# Designing a minibinder against a Kushneria glutaredoxin

A phenylalanine sits between the cysteines of this target's redox motif, offering an aromatic ring on a surface rich in arginines. The target is a glutaredoxin from Kushneria, and our binder is a helical protein of 91 residues.

Target sequence: MQDNMDQVVRTPQEQADVDQQCRNLALYEYESCPFCRRVLHEIERLSLNIELRNTREDPTAREELREGGGRTTVPCLRITQETGGAHWMYESADIAAWLRQQFG

Starting binder: GPIIKKEELSEEEKEKVIKEIAKIILGHRDLIREIYDKEGVDPNDPDAILNAQEKAAHRMSDILGEKYEDFIPVIEAIVLAIILEIIKENQ

Every structure and outcome here comes from prediction, and no affinity is measured.

That phenylalanine is the target's F35. Binder residues L50, Q53 and E54 on helix 2 rest against it, as does E76 on helix 3. Each step applies substitutions to the running best, initially this starting binder.

## Helix 2 and the acidic loop

Step 1 makes L50->I, S61->R and D70->E, and predicted affinity decreases sharply. The binder's L50 lies against target residues P34, F35 and R38, whereas isoleucine misses P34. The new arginine on helix 2 hydrogen-bonds to the target's T72, but loop position 70 loses its salt bridge to the target's R62. Even conservative substitutions may disturb the fit, though we cannot separate their effects.

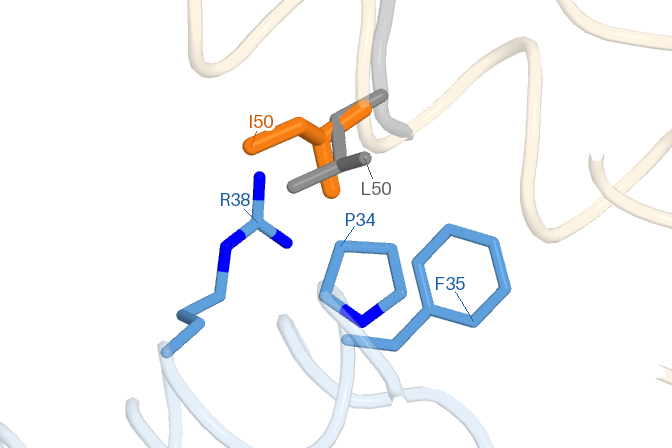
L50->I beside target residues P34, F35 and R38, with the old side chain gray, the new one orange and the target's residues blue. Here and below, any dashes link polar atoms that lie close in one sampled model; the discussion ignores those that don't recur across predictions.

With E54->K and E66->L, step 2 is far less likely to bind, by the model. The binder's E54 hydrogen-bonds to the backbone and side chain of the target's S92, while its loop residue E66 only grazes the target's R66. The variant has no reliable placement. Lysine might seem suited to the target's nearby E91, but it cannot accept hydrogen bonds as glutamate does.

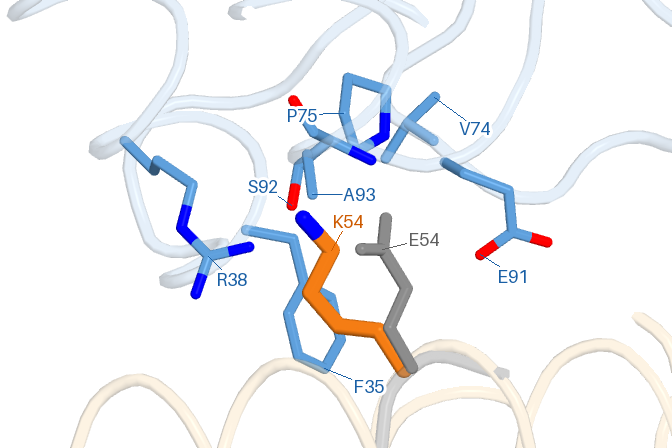
E54->K, overlaid on the earlier pose, near target residues F35, E91 and S92.

Step 3 combines D62->S, E66->K and E69->Y, a set predicted to be very harmful. In the running best, the binder's D62 pairs with the target's R71, and its E69 with the target's R62 and R66. No dependable complex emerges, plausibly because so much negative charge is removed opposite these arginines.

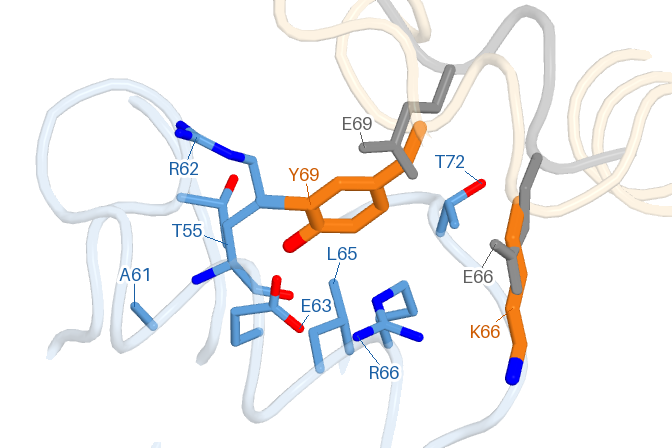
E69->Y and E66->K with target residues R62, R66 and T72.

In step 4 we have L50->V, K55->N and H58->Y, and predicted affinity falls steeply. These shorten the leucine beside the target's F35 and replace a histidine that hydrogen-bonds to the target's R71, T73 and E91. The resulting arrangement is too uncertain to show which matters more.

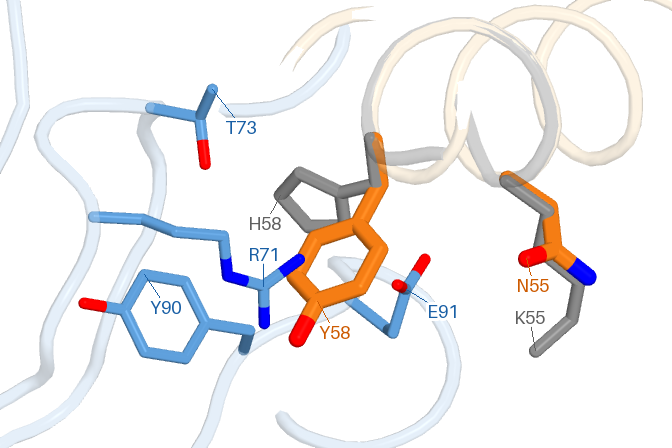
H58->Y and K55->N, superimposed on the earlier pose, near target residues R71, T73 and E91.

Step 5, with D62->H, E69->G and D70->E, is less likely to bind, by the model. Salt bridges to the target's R71, R62 and R66 disappear, and a new hydrogen bond from the binder's E76 to the target's Y30 apparently cannot compensate.

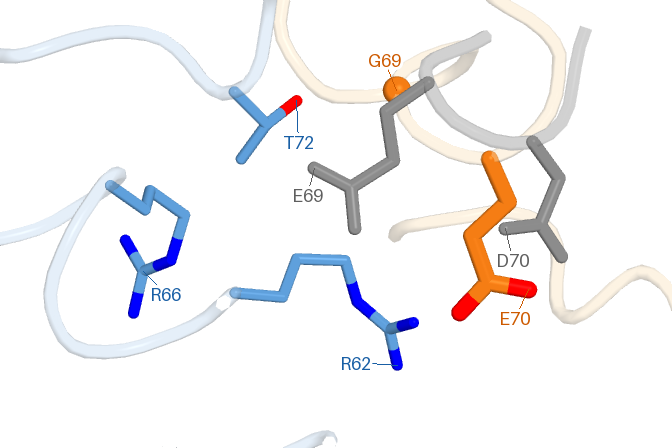
E69->G and D70->E with target residues R62, R66 and T72.

L50->Y and E69->K, in step 6, bring a large decrease in predicted affinity. The binder cannot be positioned with confidence. Tyrosine may crowd the leucine's place beside the target's P34 and F35, while lysine would face the like charges of the target's R62 and R66.

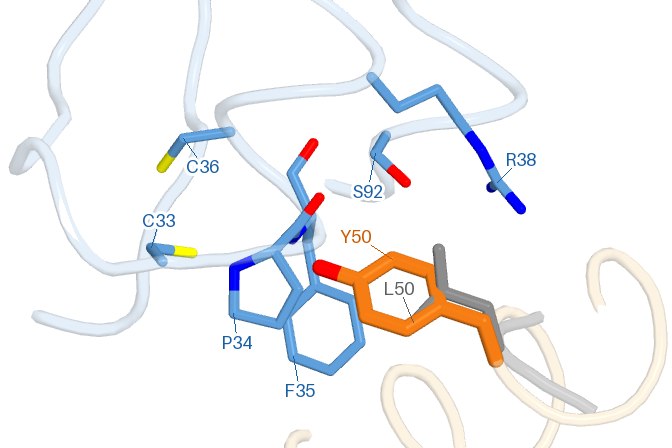
L50->Y, laid onto the earlier pose, among target residues P34, F35 and R38.

## Helix 3 and the neighboring face of helix 2

Step 7 introduces K38->E and P73->E, which are predicted to be helpful. On helix 3, proline only brushes the target's Y30 and R56, whereas glutamate lies against R56 and forms a salt bridge. That pairing is the likelier explanation, since binder position 38, on helix 1, makes no lasting contact. Both substitutions enter the running best.

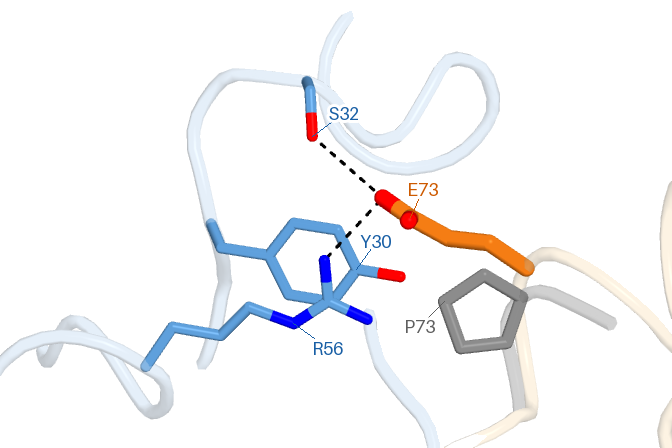
P73->E with target residues Y30, S32 and R56.

Step 8 pairs H58->D with E76->Y, and predicted affinity decreases. Aspartate trades the histidine's hydrogen bond to the target's E91 for a salt bridge to the target's R71, though it puts negative charge near E91. Tyrosine, like the glutamate before it, rests on the target's F35. Elsewhere, the binder's D47 lets go of the target's R38, which may explain the decline.

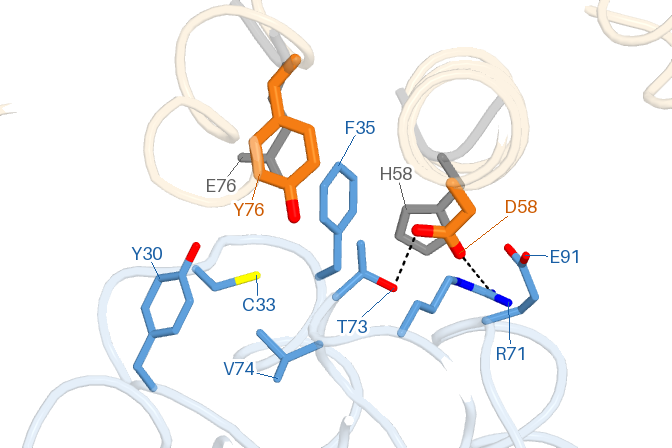
H58->D and E76->Y with target residues Y30, F35, R71 and E91.

Step 9 takes H58->D and E76->Y together with V79->L, and the result is more likely to bind, by the model. The binder's D58 again pairs with the target's R71, but its Y76 now hydrogen-bonds to the target's Y30 and covers C33, P34 and F35. The binder's K55 also gains a salt bridge to the target's E91.

Only V79->L separates this design from the previous variant, yet neither side chain there steadily touches the target. Perhaps leucine adjusts how helix 3 sits. All three substitutions are carried forward.

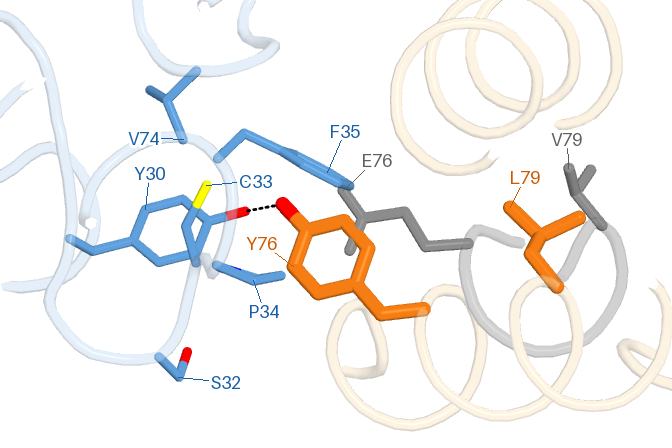
E76->Y and V79->L with target residues Y30, C33, P34 and F35.

For step 10, the substitutions are H28->N and A57->H, and predicted affinity increases. On helix 2, position 57 exchanges alanine's contact with the target's F35 for histidine's with T73, and the binder's Y76 gains packing against the target's Y30. Position 28, on helix 1, has no stable contact either way. A closer fit may be responsible, and both substitutions join the running best.

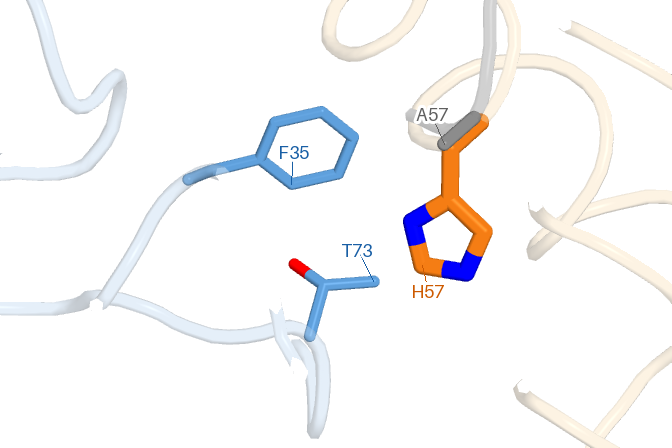
A57->H with target residues F35 and T73.

## Around the target's F35 and its polar rim

Step 11 applies E54->K, K55->A and E73->K, together predicted to be severely harmful. They remove the side chains that engage the target's S92, E91, and S32 and R56, respectively, leaving no trustworthy binding geometry. Lysine facing the target's R56 probably adds repulsion to these losses.

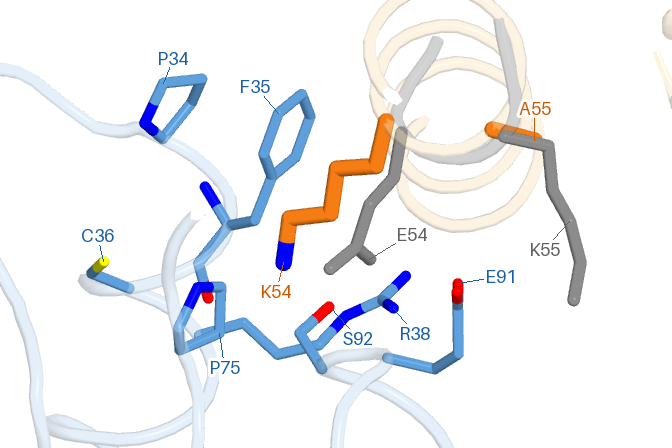
E54->K and K55->A, overlaid on the earlier pose, near target residues F35, E91 and S92.

D47->Q and L50->S make step 12 much less likely to bind, by the model. Glutamine loses the aspartate's salt bridge and backbone hydrogen bond to the target's R38. Serine scarcely reaches the target's F35 and R38, suggesting it is too small and polar to replace leucine.

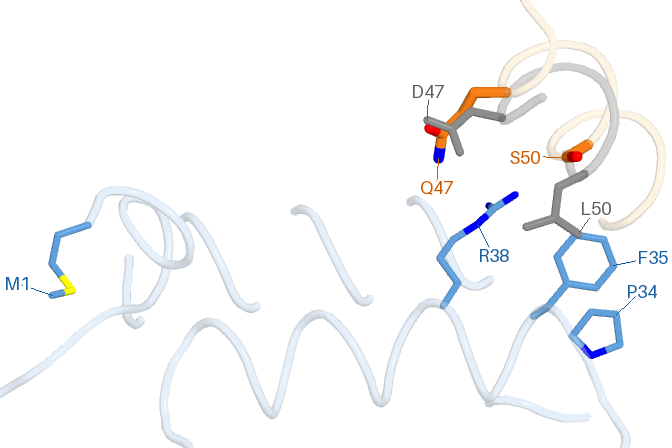
L50->S and D47->Q with target residues P34, F35 and R38.

Step 13 tries Q53->F and E54->A, and predicted affinity drops greatly. The new phenylalanine touches the target's P34 as well as F35, while the binder's L50 loses P34. Alanine still meets the target's F35 but gives up the hydrogen bonds to S92. Added hydrophobic surface seems a poor exchange for that polar anchor.

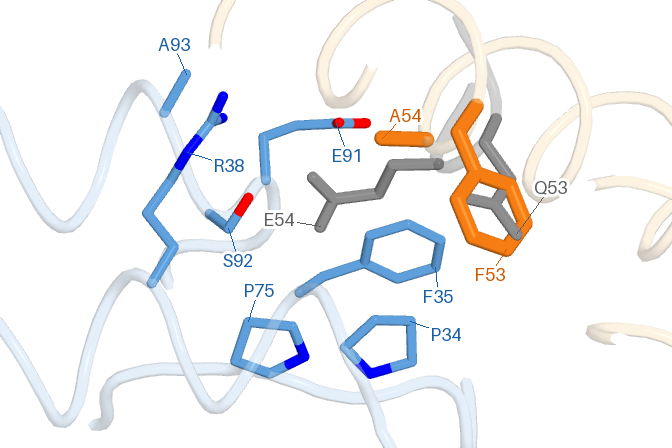
E54->A and Q53->F with target residues P34, F35 and S92.

In step 14, H57->L, E69->N and E73->D are predicted to do substantial harm. Leucine contacts the target's F35 instead of T73, and asparagine loses the bonds to the target's R62 and T72. Aspartate keeps its charge but no longer holds the target's S32 or R56, probably because it is one carbon shorter than glutamate.

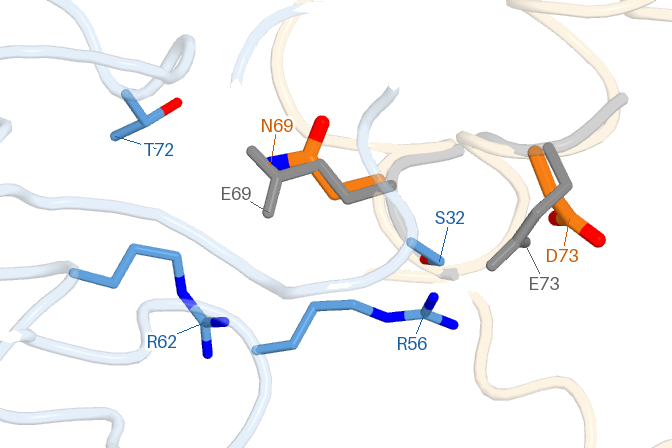
E69->N and E73->D with target residues S32, R56, R62 and T72.

Step 15 brings L50->N and E54->Y, leaving a design far less likely to bind, by the model. No convincing pose is found. Presumably asparagine is too polar for the patch at the target's F35, and tyrosine cannot reproduce a carboxylate's hold on the target's S92.

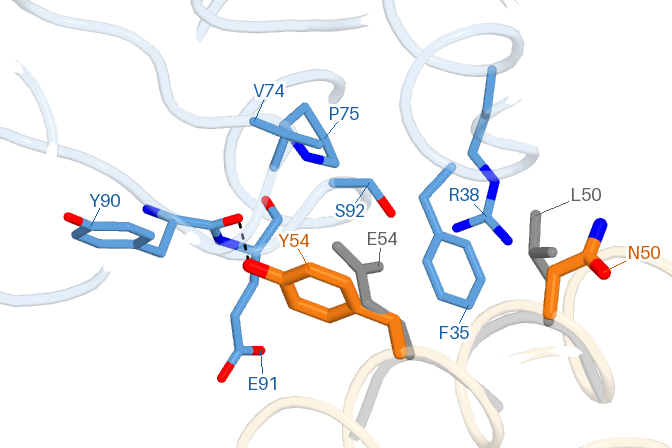
E54->Y and L50->N, superimposed on the earlier pose, near target residues F35, R38 and S92.

Step 16 makes D47->S and D58->E, and predicted affinity is essentially unchanged. Serine loses the salt bridge to the target's R38 but preserves the backbone hydrogen bond, while glutamate maintains the pairing with the target's R71. The running best stays as it is.

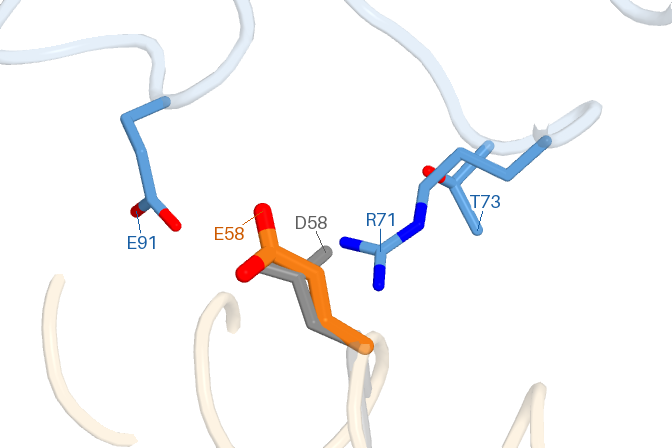
D58->E with target residues R71, T73 and E91.

## The whole interface

The overall best comes from step 10 and is far more likely to bind than the start, by the model, with a confidently predicted interface. It carries H28->N, K38->E, A57->H, H58->D, P73->E, E76->Y and V79->L.

Final binder: GPIIKKEELSEEEKEKVIKEIAKIILGNRDLIREIYDEEGVDPNDPDAILNAQEKAHDRMSDILGEKYEDFIEVIYAILLAIILEIIKENQ

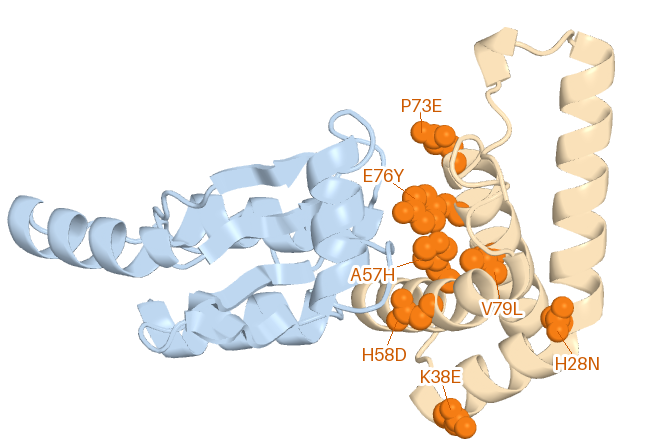
The final complex, with the target pale blue, the binder pale orange and side chains that differ from the start as orange spheres.

So what does this target want? At the center, the predictions favor a binder with leucine at 50 against the target's P34 and F35, and glutamate at 54 bonding to the target's S92. They also favor tyrosine at 76 spanning the target's Y30 and F35, when accompanied by leucine at 79. Histidine at 57 appears to suit the target's T73.

Around the rim, they favor acids facing the target's arginines: glutamate at 73 for R56, glutamate at 69 for R62, and either acid at 58 for R71. Charge at binder position 47 looks dispensable when its backbone hydrogen bond survives.

Although most evidence comes from combined substitutions, the predictions argue against replacing the binder's L50 or E54, shortening its E73, or neutralizing or reversing the charge of its acidic loop.